# Side-chain preferences of an antibody Fv at a Giardia polo box domain

A site that mixes exposed backbone, aromatic rings and basic side chains asks a binder to cover nonpolar surface while replacing the water it strips from polar groups. The polo box domain of the serine/threonine-protein kinase PLK from Giardia intestinalis poses this problem where strand and loop residues lie beside a helix.

Target sequence: YIMSWVDYSNRYGFAYQISNGSIGVIFNDESAAILSPNALIVDYSPSLLDAAFDRALFEEGTTILSEKKFKLLSFFRDYLEN

Starting antibody Fv: VH: QVQLQESGPGLVKPSETLSLTCTVSGFSVTSYYLHWVRQAPGKGLEWLGVILTNGQTVYNTPFTSRLTISVDTSKNQFSLKLSSVTAADTAVYYCAREDNNVLLHWGQGTLVTVSS VL: EIVLTQSPDFQSVTPKEKVTITCRASQSVFDDLHWYQQKPDQSPKLLIKHATTLESGIPSRFSGSGSGTDFTLTINSLEAEDAATYYCQQMFGLLWTFGQGTKLEIK

Numbering is sequential along each chain. Binder residues carry the prefix VH or VL, and unprefixed residues belong to the target. All structures and effects on binding are computational predictions, not measurements. Each variant is built on and compared with the working design, the best so far, which is initially the starting Fv.

(1) VH Q56R replaces a CDR-H2 glutamine that hydrogen-bonds to the backbone of W5 and D7 and rests against W5 and V6. The calculation disfavors it. Arginine keeps the W5 bond and adds bonds to S4 and Y79, but loses the one to D7, while VH L52 and VH V58 leave Y8. The new contacts apparently do not repay a poorer fit along the strand.

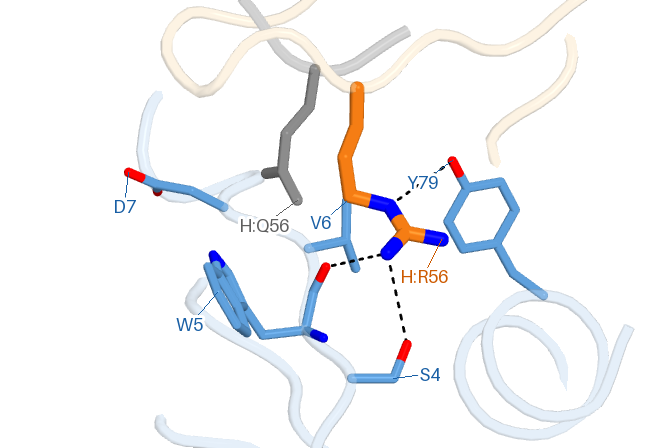
VH Q56R with target S4, W5, V6, D7 and Y79; in close-ups the old side chain is gray, the new one orange and target residues blue. Each close-up shows one of several predicted models, with close polar atoms joined by dashes; the text goes by what most predictions agree on, which may be fewer bonds.

(2) VL L94I moves the branch point of a CDR-L3 leucine nestled among Y8, Y12, F75, F76 and Y79. The predicted effect is neutral, and leucine stays. Isoleucine loses Y12 but keeps the other rings and gains a backbone hydrogen bond to Y8, suggesting that this aromatic patch accepts either aliphatic shape.

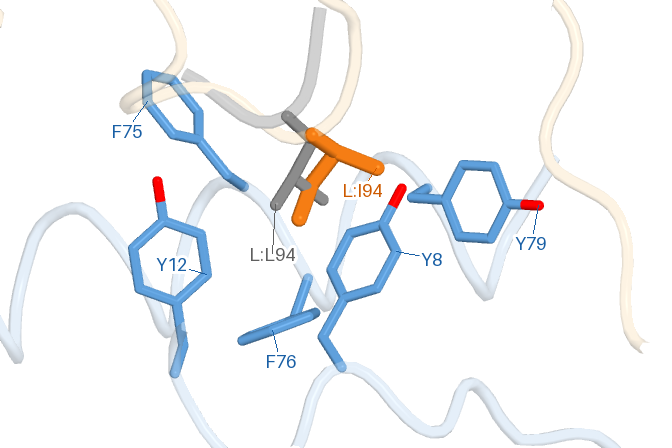
VL L94I among target Y8, Y12, F75, F76 and Y79.

(3) VH Y33T is combined with VL F30N/L94R. The tyrosine bonds to the backbone of D7 and N10 and touches Y8, N10 and R11, the phenylalanine lies along E67, K68 and K71, and the leucine occupies the aromatic patch. The variant is strongly disfavored. No reliable pose emerges, so the cause cannot be assigned, although making three packing residues smaller or more polar plausibly undermines the whole interface.

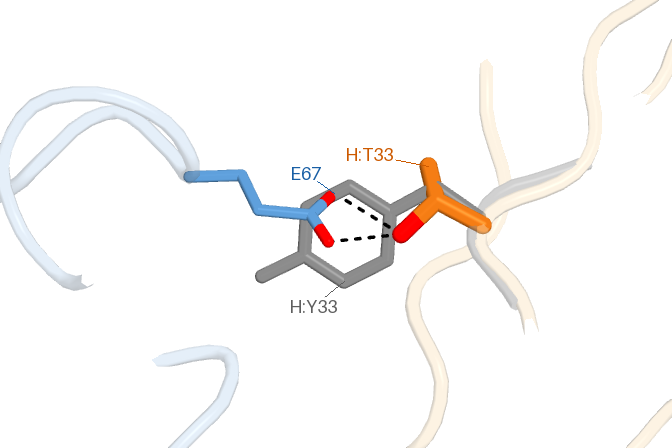
VH Y33T with target E67, the old binder superimposed on the new pose.

(4) VL M91F introduces a ring at a CDR-L3 position whose contact is a backbone hydrogen bond to Y12. The predicted effect is positive, and the substitution enters the working design. Phenylalanine makes the same bond and nothing new, so the contacts do not explain the gain.

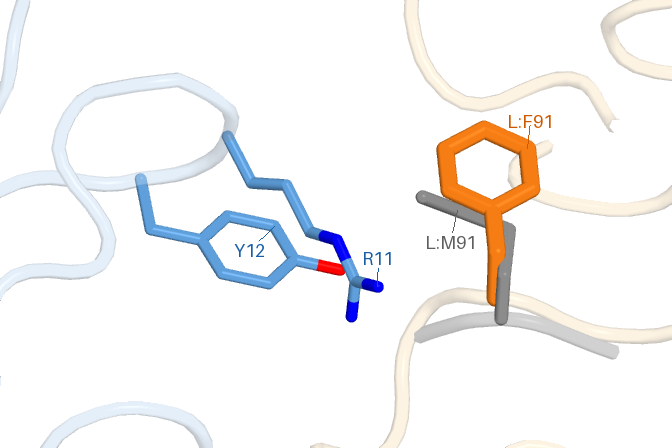
VL M91F beside target R11 and Y12.

(5) VH Y33F removes the hydroxyl from the CDR-H1 tyrosine that bonds to the backbone of D7 and N10. The variant is disfavored by the calculation. Phenylalanine touches only N10, losing both hydrogen bonds and the packing against Y8 and R11. The hydroxyl probably both satisfies the target backbone and holds the ring in place.

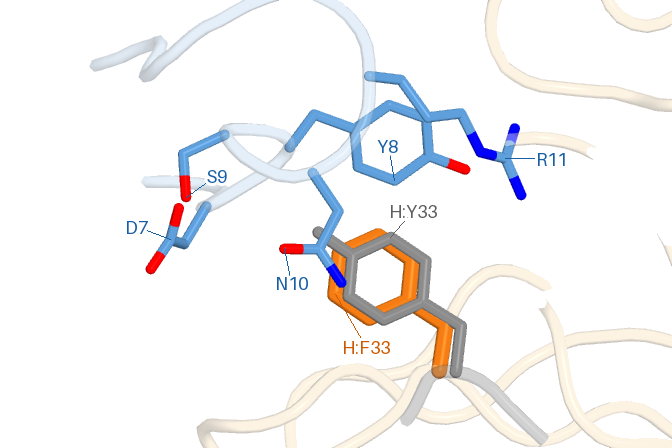
VH Y33F with target D7, Y8, S9, N10 and R11.

(6) VH Y33D/L52M/T57G changes that tyrosine, a leucine touching Y8, and a threonine whose backbone bonds to Y79. The predicted effect is negative. Aspartate hydrogen-bonds only to N10, methionine still meets Y8, and glycine scarcely reaches Y79. Losing the tyrosine's reach and ring is a plausible cause, but the three substitutions cannot be separated.

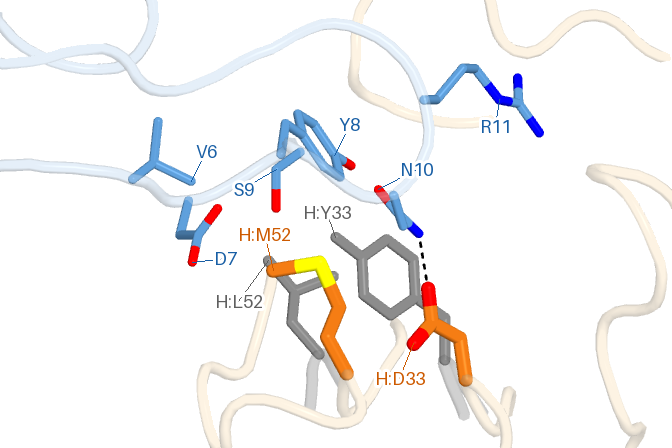
VH Y33D/L52M with target V6, D7, Y8, S9, N10 and R11.

(7) VH T57E places an acid at the CDR-H2 position whose backbone bonds to Y79. The calculation shows essentially no preference, and threonine is retained. Glutamate only grazes Y79, and VH Q56 loses its strand packing, while VL Q27 gains contact with F75. The bond to Y79 thus appears dispensable or readily compensated.

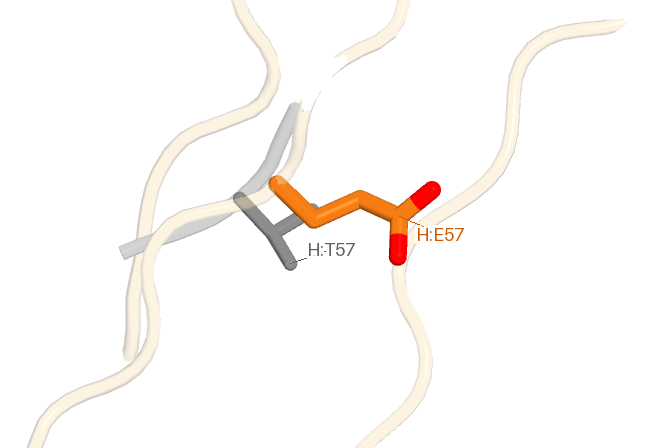
VH T57E, with no target residue near enough to be drawn.

(8) VH Y33M puts a flexible thioether in place of the tyrosine bonded to the backbone of D7 and N10. The calculation disfavors the change. Methionine lies against Y8 and N10 without hydrogen-bonding, and VH Q56 also loses its bond to D7. As with phenylalanine, nonpolar contact alone seems insufficient here.

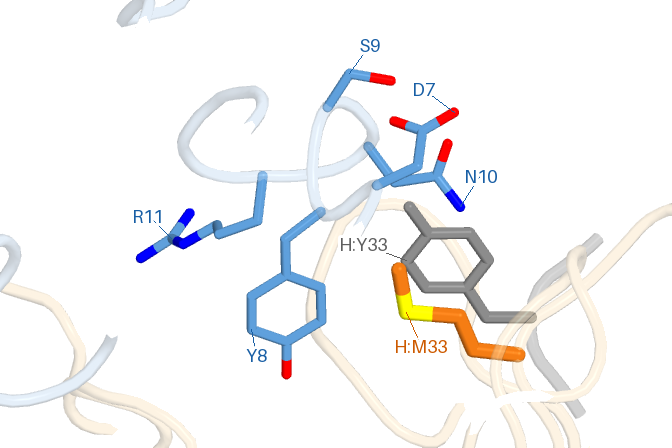
VH Y33M with target D7, Y8, S9, N10 and R11.

(9) VH Q56V exchanges the glutamine bonded to the backbone of W5 and D7 for a short, branched residue. The predicted effect is strongly negative. Valine retains only contact with V6. A glutamine amide can both donate and accept hydrogen bonds, and its removal probably leaves the strand's backbone without a partner.

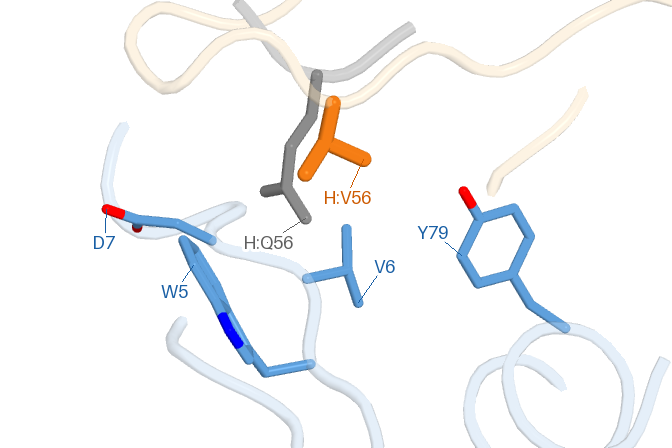
VH Q56V with target W5, V6, D7 and Y79.

(10) VL W96E replaces a CDR-L3 tryptophan that lies against R11. The calculation slightly favors it, and it joins VL M91F in the working design. Glutamate forms a salt bridge with R11, VL F91 now touches that arginine, and VH Y33 gains a bond to the S9 backbone. The small gain could reflect either charge pairing or adjustments allowed by removing the bulky indole.

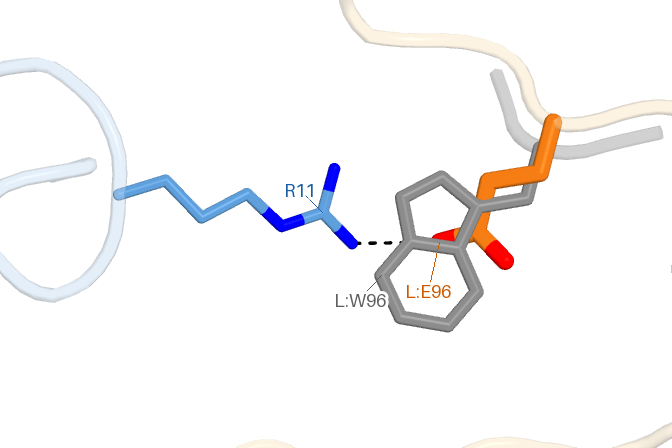
VL W96E beside target R11.

(11) VH Y33E/T53H/N54F alters the tyrosine, now bonded to the backbone of D7, S9 and N10, and two peripheral CDR-H2 residues, the threonine near N10 and the asparagine near W5 and D7. The combination is heavily disfavored, and the calculation finds no dependable binding geometry. Earlier variants make the tyrosine a suspect, though the two larger side chains may contribute.

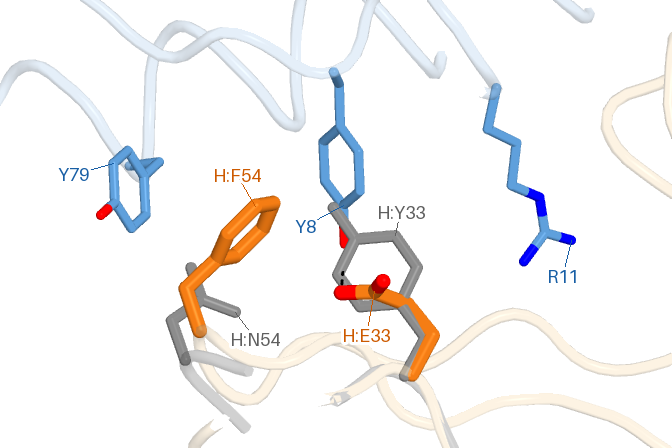
VH Y33E/N54F with target Y8, R11 and Y79, the old binder superimposed on the new pose.

(12) VL Q27V/F30W/F92D changes residues facing the helix. VL Q27 skims K71 and F75, VL F30 lies along E67, K68 and K71, and VL F92 covers K68, K71, L72 and F75. The predicted effect is large and negative. Valine hardly meets K71, tryptophan loses it, and aspartate forms a salt bridge with K68 but gives up the other helix contacts. An ion pair probably cannot replace so much nonpolar packing, although no substitution is tested alone.

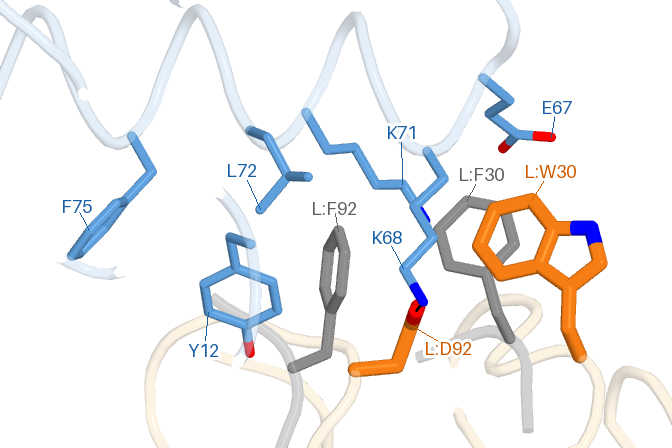
VL F30W/F92D with target Y12, E67, K68, K71, L72 and F75.

(13) VH E98W replaces a CDR-H3 glutamate that forms a salt bridge with R11. The calculation disfavors it. Tryptophan rests against R11, which gains VL D32 and VH N101 as polar partners, while VH Y33 loses its bonds to D7 and S9. Since the arginine remains paired, disturbance by the large ring may matter more than the lost charge.

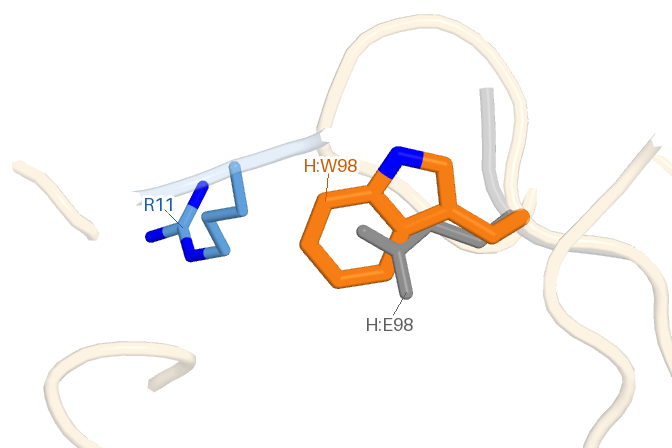
VH E98W beside target R11.

(14) VH N54D converts an amide at the fringe of W5 and D7 into an acid of similar size. The predicted effect is negative. The new carboxylate sits close to that of D7, and VH T57 and VH V58 lose their contacts with Y79. Repulsion between like charges probably shifts CDR-H2, so that even a marginal position carries a cost.

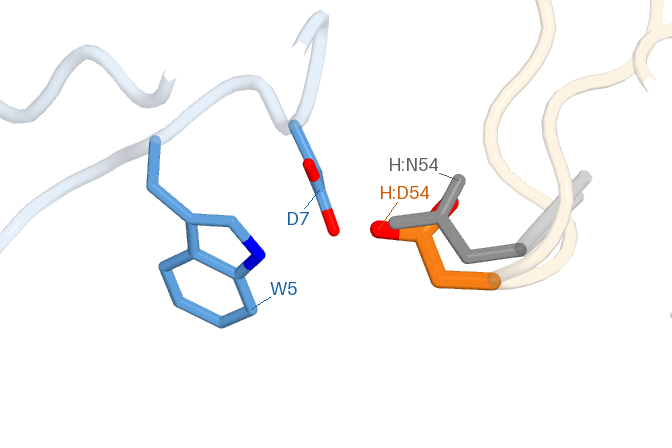
VH N54D near target W5 and D7.

(15) VL G93I adds a branched side chain to a CDR-L3 glycine in faint contact with R11, Y12 and F75. The calculation strongly disfavors it. Isoleucine touches F75, and its backbone bonds to Y8, R11 and Y12, but VH Y33 loses its bonds to S9 and N10, and VH L52 leaves Y8. The added bulk appears to reseat the Fv, gaining local contacts at the expense of those made by VH.

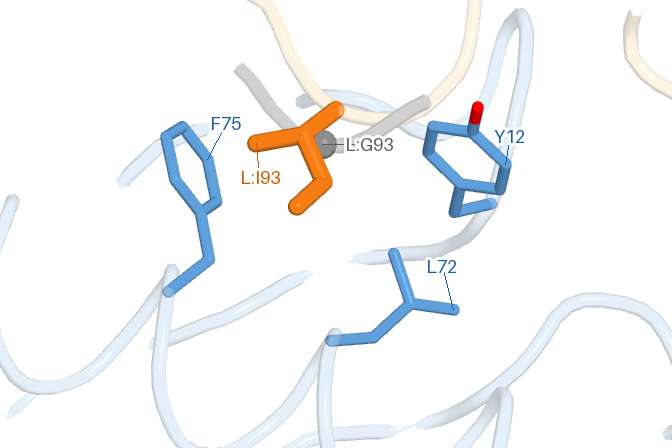
VL G93I with target Y12, L72 and F75.

(16) VH V58Y enlarges a CDR-H2 valine that touches Y8 and Y79. The predicted effect is strongly negative. Tyrosine keeps both contacts and reaches V6, but VH Q56 loses V6 and VH T57 its bond to Y79. The ring may crowd its neighbors, though variant 7 tolerates similar losses, so the contacts do not account for the size of the penalty.

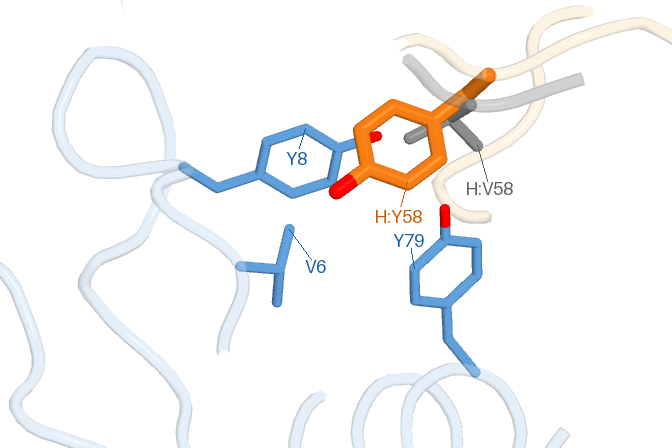
VH V58Y with target V6, Y8 and Y79.

(17) VH Q56F substitutes a ring for the glutamine that touches V6 and bonds to the backbone of W5 and D7. It is disfavored by a wide margin. Phenylalanine lies against W5, V6 and Y79 but makes neither bond. Arginine, which keeps one, costs less than valine or phenylalanine, suggesting that backbone recognition is this position's main contribution.

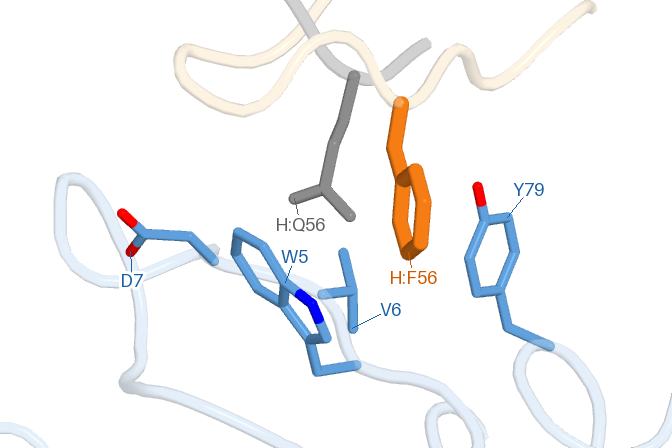
VH Q56F with target W5, V6, D7 and Y79.

(18) VH N54S is combined with VL F91M/E96K. The asparagine borders W5 and D7, the phenylalanine touches R11 and bonds through its backbone to Y12, and the glutamate pairs with R11. The calculation favors this variant, which becomes the working design. Serine stays peripheral, the restored methionine keeps the Y12 bond, and lysine hydrogen-bonds to Y8. R11 now pairs with VL D32, having lost both VL E96 and VH E98 as partners. This exchange may explain why the charge reversal is tolerated, but no single substitution can be credited with the gain.

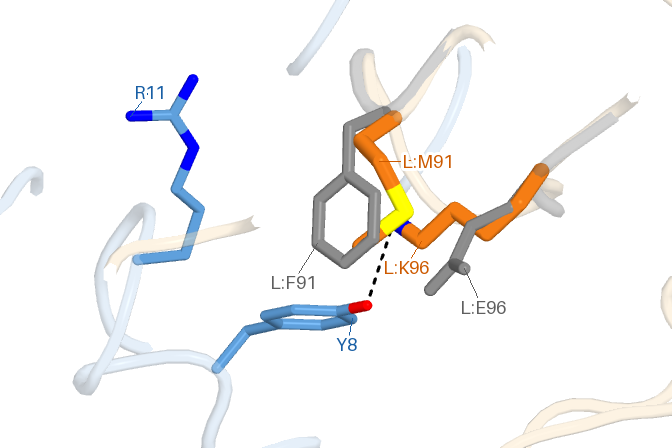
VL F91M/E96K with target Y8 and R11.

Variant 18 is the best design overall. It differs from the start only by VH N54S and VL W96K, yet the calculation strongly favors it over the starting Fv and models its interface with confidence.

Final design: VH: QVQLQESGPGLVKPSETLSLTCTVSGFSVTSYYLHWVRQAPGKGLEWLGVILTSGQTVYNTPFTSRLTISVDTSKNQFSLKLSSVTAADTAVYYCAREDNNVLLHWGQGTLVTVSS VL: EIVLTQSPDFQSVTPKEKVTITCRASQSVFDDLHWYQQKPDQSPKLLIKHATTLESGIPSRFSGSGSGTDFTLTINSLEAEDAATYYCQQMFGLLKTFGQGTKLEIK

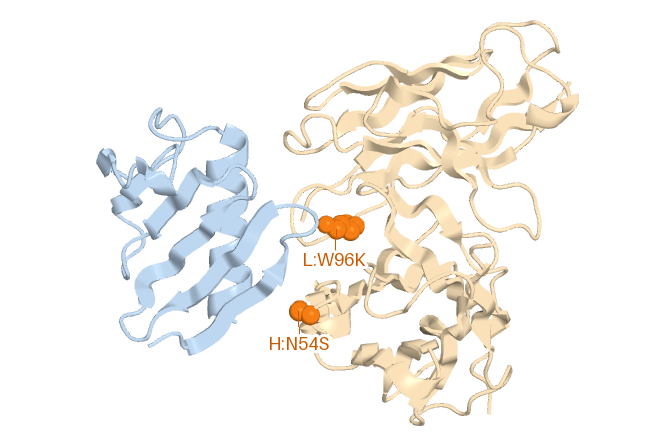
The final complex, with the target pale blue, the binder pale orange and side chains that differ from the start as orange spheres.

Along the target's strand and loop, the predictions favor side chains that hydrogen-bond to backbone while also packing: tyrosine at VH 33 and glutamine at VH 56. Every variant replacing either is disfavored. Beside them, VH L52 and VH V58 supply modest aliphatic contacts with Y8 and Y79. Along the helix, the favored designs keep aromatic cover from VL F30 and VL F92, though these are varied only in combinations, and leucine or isoleucine serves at VL 94. The CDR-L3 backbone holds Y12.

R11 has an acidic partner in every favored design, but its identity can change, and both glutamate and, in combination, lysine are accommodated at VL 96. The predictions argue against an acid at VH 54 beside D7, against nonpolar replacements for the side chains that bond to backbone, and against added bulk at VH 58, VH 98 or VL 93, even where the larger residue makes new contacts of its own.